The target is a CheY-like chemotaxis protein from Parvularcula.

Target sequence: MQALRVTEDASDGAPPLELEGARILLAEDEFLIALGLQMEFEERGALVTVVDSVAAGLELLHQGFDAAVLDVRLADGDVYPLADALRAAGIGFVFHSGHADAGELRERYPGADALSKPVWPTALLKAVVAIGAG

Starting minibinder sequence: SEELKERVREALVEYNEESGGILTEEVIEVMKDLIARVVEAVRGGKIELDLDDIIEELSQMVARRFPDVKNIEKVEEILRRVFERMLQ

Predicted complex (target, then binder):
Amino acid sequence: MQALRVTEDASDGAPPLELEGARILLAEDEFLIALGLQMEFEERGALVTVVDSVAAGLELLHQGFDAAVLDVRLADGDVYPLADALRAAGIGFVFHSGHADAGELRERYPGADALSKPVWPTALLKAVVAIGAG
Amino acid sequence: SEELKERVREALVEYNEESGGILTEEVIEVMKDLIARVVEAVRGGKIELDLDDIIEELSQMVARRFPDVKNIEKVEEILRRVFERMLQ
Repeated sequence: MQALRVTEDASDGAPPLELEGARILLAEDEFLIALGLQMEFEERGALVTVVDSVAAGLELLHQGFDAAVLDVRLADGDVYPLADALRAAGIGFVFHSGHADAGELRERYPGADALSKPVWPTALLKAVVAIGAG
Repeated sequence: SEELKERVREALVEYNEESGGILTEEVIEVMKDLIARVVEAVRGGKIELDLDDIIEELSQMVARRFPDVKNIEKVEEILRRVFERMLQ
């Protein structure tokens, strides 16, 4: 597994937002939303795999991922089977929720961040970088 | 596909020259990739063709990635012409 790289940034004291080589699974079924997020992560060096369904995500887990970004609802249902499989594989993830599901997500996945829509791409990026820092 | 990306790049270069060369090579490369992905998605039935919505979303992506691009109306015009050429 390739570790997420952090380059020093002396301008503001925050860790660099570089994701060079990080393998990100992005589960999102709205195409333009996924495209925008993919562009943001790829700009920072990430290797993004996009799926629009739970089934496709489950099929690809064997490829290995450093982190995942999950919409709560996908083309074939709620994301929970994929989230459970990611947790079993030790892969950290954050939720990108377009719905008010925060209570259920917090109860089911107490260690995972949930960012409600609309979210700034930088907030989601920061959450993904935090997964790699741990 | 690589053939689609090549056709998109050719259209972008042509329309950029007609618009006074407002796009750098770096911007053209990013726009080429974005446009090609959208064209493939429309042709494959993954999204409906709503040209105004697509142009608005893509122009915002370009503006966020490249804040030095100041003439967004010309970017939108170039996008529209490329999509009309690729999809019509």

All structures and binding outcomes here are computed predictions, not laboratory measurements.

What is the effect of mutating binder Glu26 to Arg and Ile47 to Leu? Glu26, in helix 2, has no lasting contact, while loop residue Ile47 rests on target Phe31.

Favourable: predicted binding improves. The pose shifts, Leu47 reaches target Leu32 as well as Phe31, and Arg26 grazes target Gly13 and Ala14. Either mutation could be responsible. This variant becomes the reference, the design that each step builds on and is compared with until a better one replaces it.

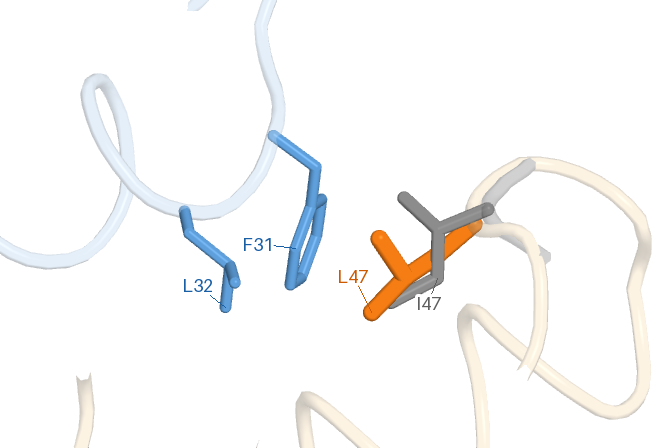
Ile47 to Leu beside target Phe31 and Leu32, with the old side chain gray and overlaid on the new pose, the new one orange and the target blue. The close-ups each come from a single predicted structure, whose polar contacts are dashed; only those that persist from model to model count as bonds in the text.

Does the binder become less sticky with Leu34 to Lys in helix 2, plus Asp53 to Glu, Glu57 to Arg and Met61 to Lys in helix 3? Leu34 lies against target Leu35 and Met39, Asp53 skims target Leu32, Glu57 leans on it, and Met61 covers target Gly36.

Yes, far less sticky in the prediction, with no reliable pose. Positive charges probably suit this greasy surface poorly.

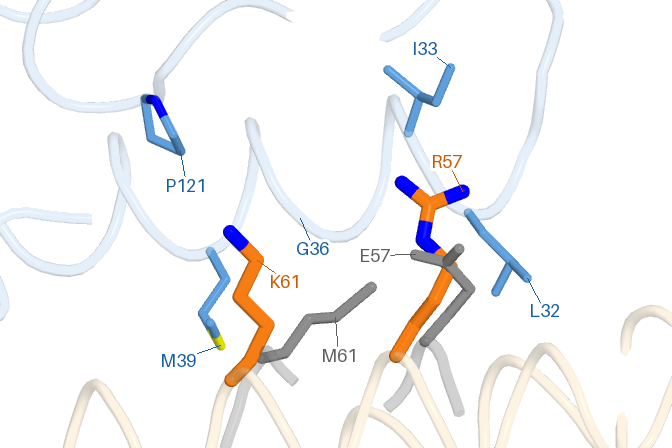
Met61 to Lys and Glu57 to Arg, overlaid near target Leu32, Gly36 and Met39.

Is binding preserved with Arg37 to Trp and Lys46 to Asn? From helix 2, Arg37 contacts the target by packing against Leu35, hydrogen bonding to Gln38 and forming a salt bridge with Glu42. Loop residue Lys46 brushes target Phe31.

No, predicted binding falls sharply, and the binder's placement is uncertain. Tryptophan cannot replace the salt bridge, which may explain the loss.

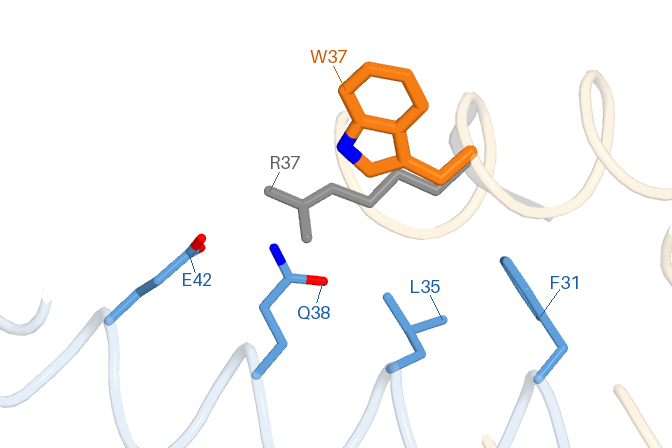
Arg37 to Trp, overlaid near target Leu35, Gln38 and Glu42.

How do Val30 to Ile, Leu34 to Trp, Arg37 to Tyr and Arg64 to Lys affect binding? Val30, in helix 2, grazes target Met39; Leu34 and Arg37 span target Leu35, Gln38, Met39 and Glu42; and Arg64, in helix 3, meets target Pro121.

Very unfavourably: modelled binding suffers greatly, and no dependable pose emerges. The rings may crowd the interface, and tyrosine lacks arginine's charge.

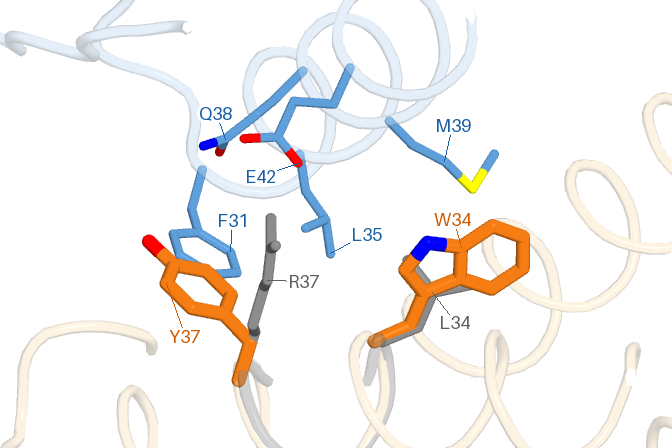
Arg37 to Tyr and Leu34 to Trp, overlaid near target Leu35, Met39 and Glu42.

Is stickiness reduced by Arg37 to Ala, Ile54 to Leu and Arg64 to Val? The arginines engage target Glu42 and Pro121 respectively, and Ile54, in helix 3, just reaches target Leu32.

Yes, the predicted loss is large, without a trustworthy pose. Small and large replacements for Arg37 fare alike, suggesting that arginine itself matters, though other mutations accompany each.

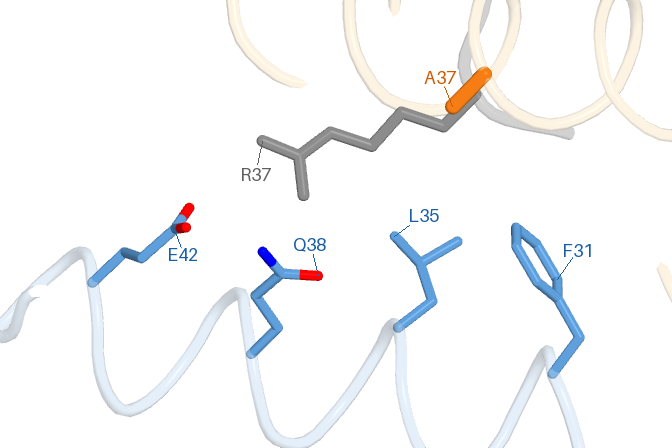
Arg37 to Ala, overlaid near target Leu35, Gln38 and Glu42.

Does binding hold with Val27 to Ala, Glu57 to Ser, Met61 to Ile and Asp68 to Gly? Glu57 and Met61 sit on target Leu32 and Gly36 respectively. Val27, in helix 2, and loop residue Asp68 have no regular partner.

It is preserved and improved in the prediction, and this variant becomes the reference. Ser57 and Ile61 keep those contacts, Ala27 brushes target Asp12, and Gly68 stays free. Binder Val30 and Arg65 now pack against target Met39, and Arg65 hydrogen bonds to the backbone of target Ser11, although Arg37 loses its bond to target Gln38 and Leu47 leaves target Leu32. Shorter side chains may let the helices settle closer.

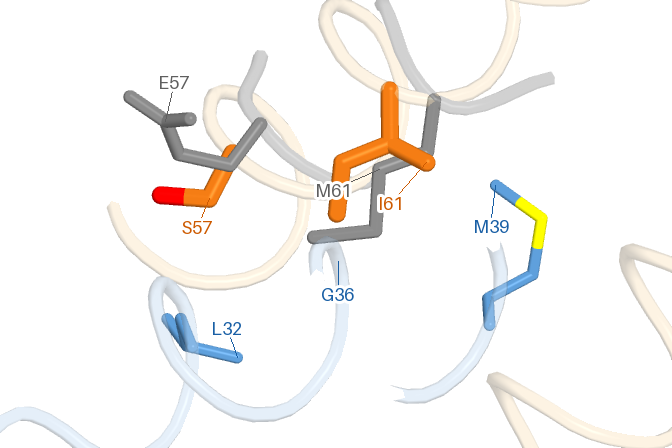
Met61 to Ile and Glu57 to Ser beside target Leu32, Gly36 and Met39.

What follows from Lys5 to Glu in helix 1, Ile22 to Val and Thr24 to Ser in a loop, and Glu76 to Lys in helix 4? Only Thr24 has a steady partner, target Asp12, which it packs against and hydrogen bonds to.

The effect is neutral: predicted binding is about the same, and the reference stands. Ser24 only grazes Asp12, the other mutated residues stay clear, and Arg37 regains its bond to target Gln38. The threonine's contact appears dispensable.

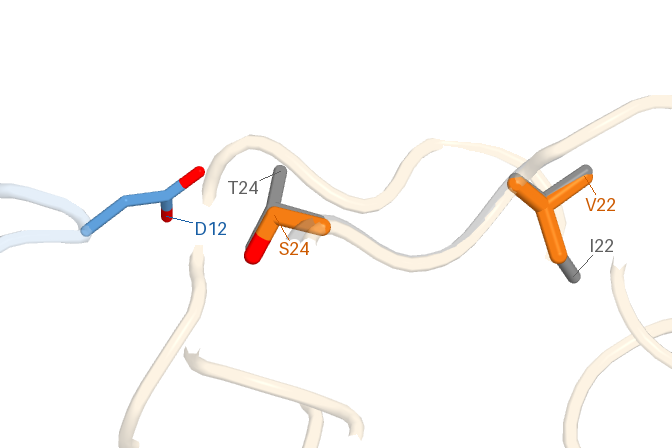
Thr24 to Ser and Ile22 to Val, with target Asp12.

Is the binder less sticky with Arg26 to Asp, Val30 to Gly, Ile35 to Val and Ala41 to Gly, all in helix 2? Arg26 now lies on target Asp12 and Ala14 and forms a salt bridge with target Glu43. Val30 and Ala41 meet target Met39 and Phe31 respectively, while Ile35 has no partner.

Yes, it is predicted to be much less sticky. Asp26 and Val35 make no stable contact, the glycines hardly reach the target, and Arg65 loses its backbone bonds. Repulsion by the target's acids, lost packing and a floppier helix could all contribute.

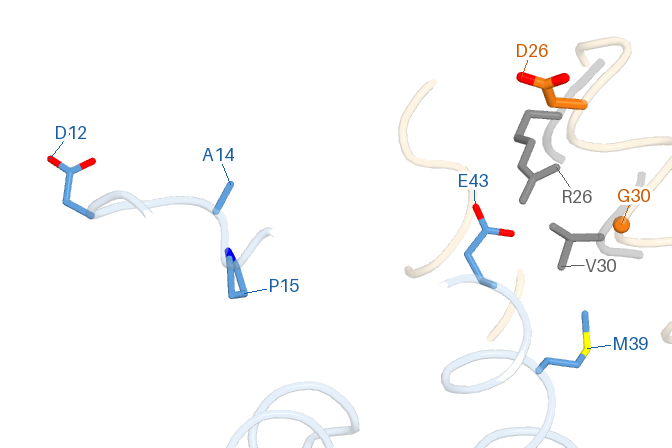
Arg26 to Asp and Val30 to Gly near target Asp12, Met39 and Glu43.

Is binding preserved with Thr24 to Ser and Val30 to Ala, at positions touching target Asp12 and Met39 respectively?

No, computed binding is greatly reduced, and both contacts become faint. Because Ser24 is tolerated in the earlier step, Ala30 is the likely cause: its methyl group seems too short to pack against Met39.

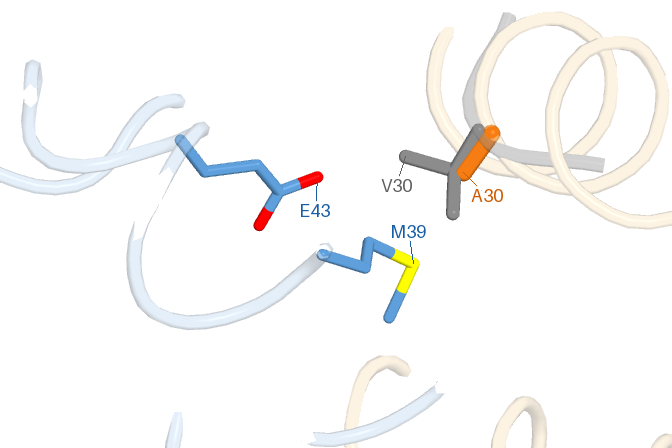
Val30 to Ala beside target Met39 and Glu43.

What do Leu34 to Met, Ala36 to Thr and Ala41 to Gly do to binding? Along helix 2, Leu34 spans target Leu35 and Met39, Ala36 is unengaged, and Ala41 meets target Phe31.

They are unfavourable: predicted binding suffers. Met34 keeps only Met39, Gly41 scarcely reaches Phe31, and Thr36 remains free. Binder Val30 also loses its packing and Arg65 its backbone bonds. Thinner hydrophobic contact is a plausible cause.

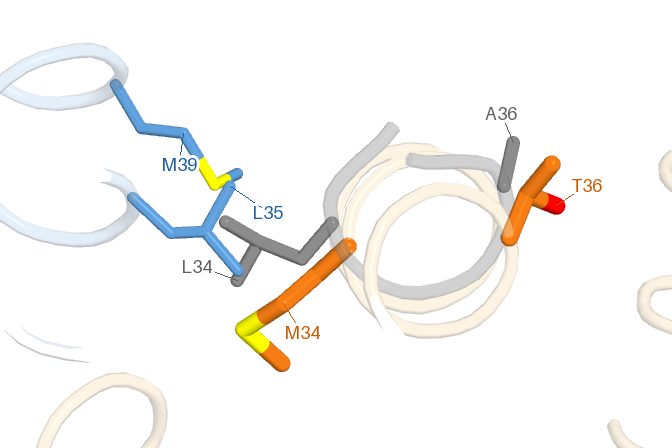
Leu34 to Met and Ala36 to Thr, with target Leu35 and Met39.

Does stickiness fall with Thr24 to Arg, Arg37 to Asn and Arg65 to Phe? Thr24 bonds to target Asp12, and Arg37 pairs with target Glu42. Arg65, in helix 3, bonds to the target backbone at Ser11 and Gly13, leans on target Met39 and forms a salt bridge with target Glu43.

Yes, predicted stickiness falls steeply, and the pose is different. Arg24 finds no partner, Asn37 sits on target Gly36 and Met39, and Phe65 moves to target Lys117 and Pro118. The lost salt bridges probably help orient the reference.

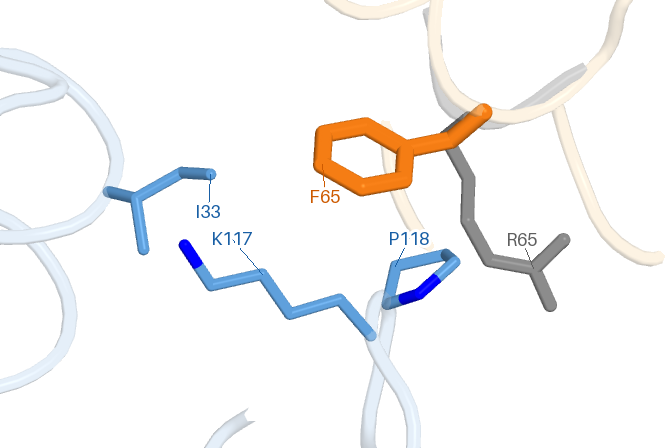
Arg65 to Phe near target Ile33, Lys117 and Pro118, with the old binder overlaid.

Is binding maintained with Asp33 to Thr, Ala36 to Thr and Asp53 to Tyr? The first two, in helix 2, lack steady contacts, and Asp53 skims target Leu32.

It is maintained and improved in the model, so this variant becomes the reference. Tyr53 packs against Leu32, while neither threonine engages the target. A ring likely suits leucine better than a carboxylate does, though removing negative charge near an acidic target may also help.

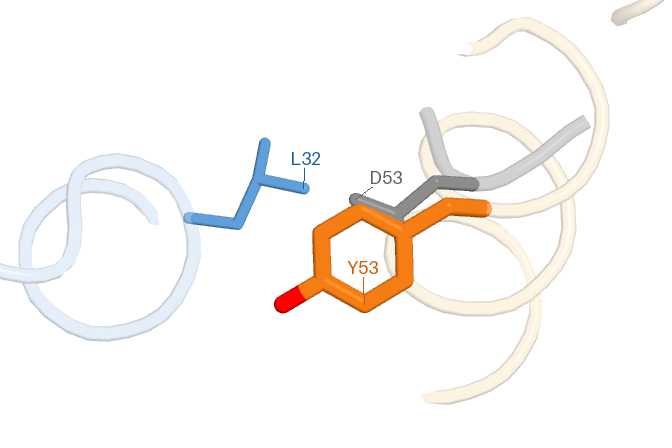
Asp53 to Tyr beside target Leu32.

How does binding respond to Ala41 to Gly, Tyr53 to Lys, Arg64 to Gln and Arg65 to Leu? Ala41 and Tyr53 cover target Phe31 and Leu32, Arg64 rests on target Trp120 and Pro121, and Arg65 links target Ser11, Gly13, Met39 and Glu43.

Predicted binding suffers badly, leaving no credible pose. With so many contacts altered together, no single mutation can be blamed.

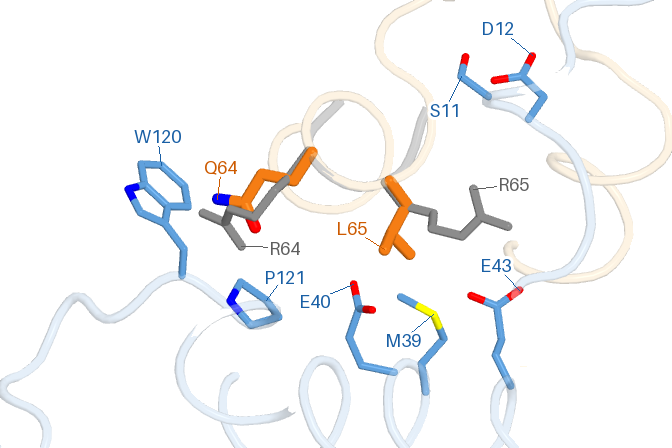
Arg65 to Leu and Arg64 to Gln, overlaid near target Glu43, Trp120 and Pro121.

Do Val38 to Ala and Arg65 to Gln make the binder less sticky? Val38, in helix 2, lightly touches target Phe31, Leu32 and Leu35, while Arg65 holds target Glu43 and the nearby backbone.

Yes, it is expected to be less sticky. The pose shifts, and Ala38 grazes only Phe31. Gln65 keeps target Met39 and bonds to target Glu40, apparently a poor exchange for the salt bridge and backbone bonds.

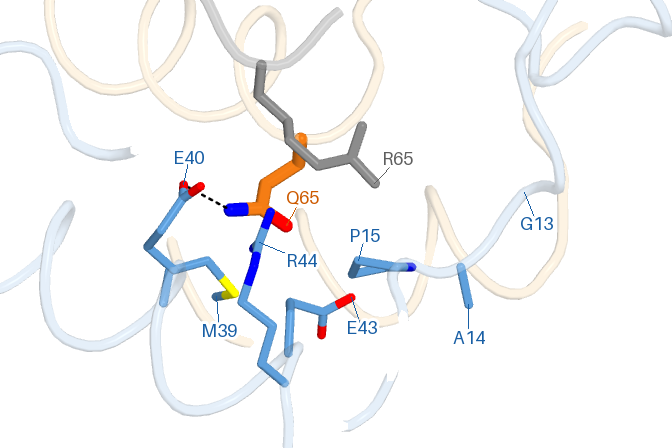
Arg65 to Gln near target Met39, Glu40 and Glu43.

What is the effect of Val30 to Ala, Leu47 to Phe, Arg65 to Ser and, in a loop, Phe66 to Tyr? Their target partners include Met39, Phe31, Glu43 and Asp12 respectively.

Strongly unfavourable: modelled binding is far weaker. On the target, Phe47 adds Leu32, Ser65 bonds to Glu40 and Tyr66 to Glu43, but Ala30 only brushes Met39 and Glu43. Shortening Val30 and Arg65 probably outweighs the gains, in line with earlier steps.

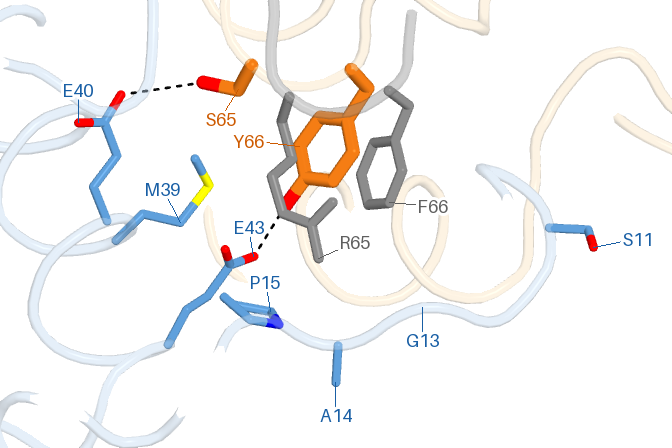
Arg65 to Ser and Phe66 to Tyr near target Met39, Glu40 and Glu43.

Is binding preserved with Leu34 to Ile and Leu47 to Val? Leu34 bridges target Leu35 and Met39, and Leu47 contacts target Phe31.

No, predicted binding is much reduced. Val47 keeps Phe31, but Ile34 loses Leu35, and binder Val30, Arg37 and Ile61 lose packing against target Met39, Gln38 and Gly36 respectively. Branching nearer the backbone may disturb the wider fit.

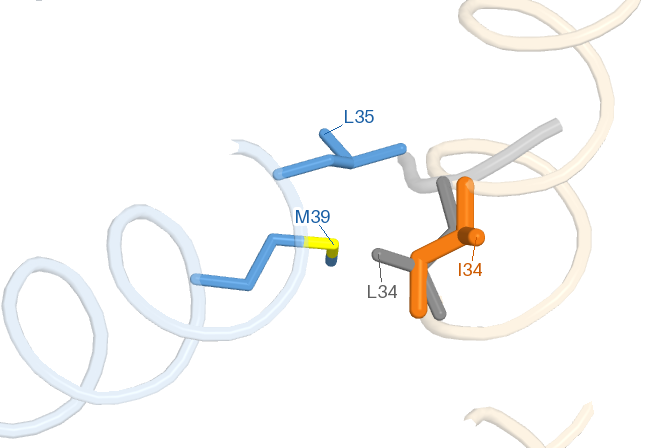
Leu34 to Ile beside target Leu35 and Met39.

The best design is the last reference, predicted to bind far better than the start, with a confidently modelled interface. It carries Glu26 to Arg, Val27 to Ala, Asp33 to Thr, Ala36 to Thr, Ile47 to Leu, Asp53 to Tyr, Glu57 to Ser, Met61 to Ile and Asp68 to Gly.

Final sequence: SEELKERVREALVEYNEESGGILTERAIEVMKTLITRVVEAVRGGKLELDLDYIIESLSQIVARRFPGVKNIEKVEEILRRVFERMLQ

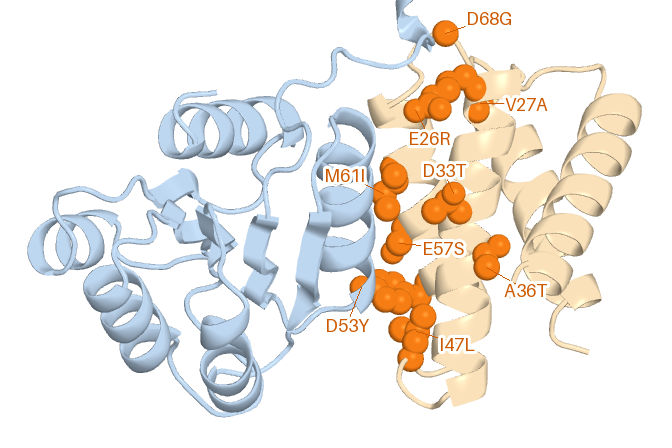
The final complex, with the target pale blue, the binder pale orange and side chains that differ from the start as orange spheres.

The predictions favor a closely fitted hydrophobic centre: binder Val30 and Leu34 against target Met39, with Leu34 also on target Leu35, and Ala41 and Leu47 against target Phe31. Helix 3 does well with aromatic Tyr53 and small Ser57 on target Leu32, and nonpolar Ile61 over target Gly36. Around this centre they favor arginines, with Arg37 pairing with target Glu42, Arg26 and Arg65 with target Glu43, and Arg64 lying on target Trp120 and Pro121.

They disfavor replacing Arg37 or Arg65, shrinking Val30, reshaping Leu34, putting glycine in helix 2 and adding lysine over the hydrophobic patch. Because the mutations come in groups, these preferences are inferences, with Val30 the most nearly isolated.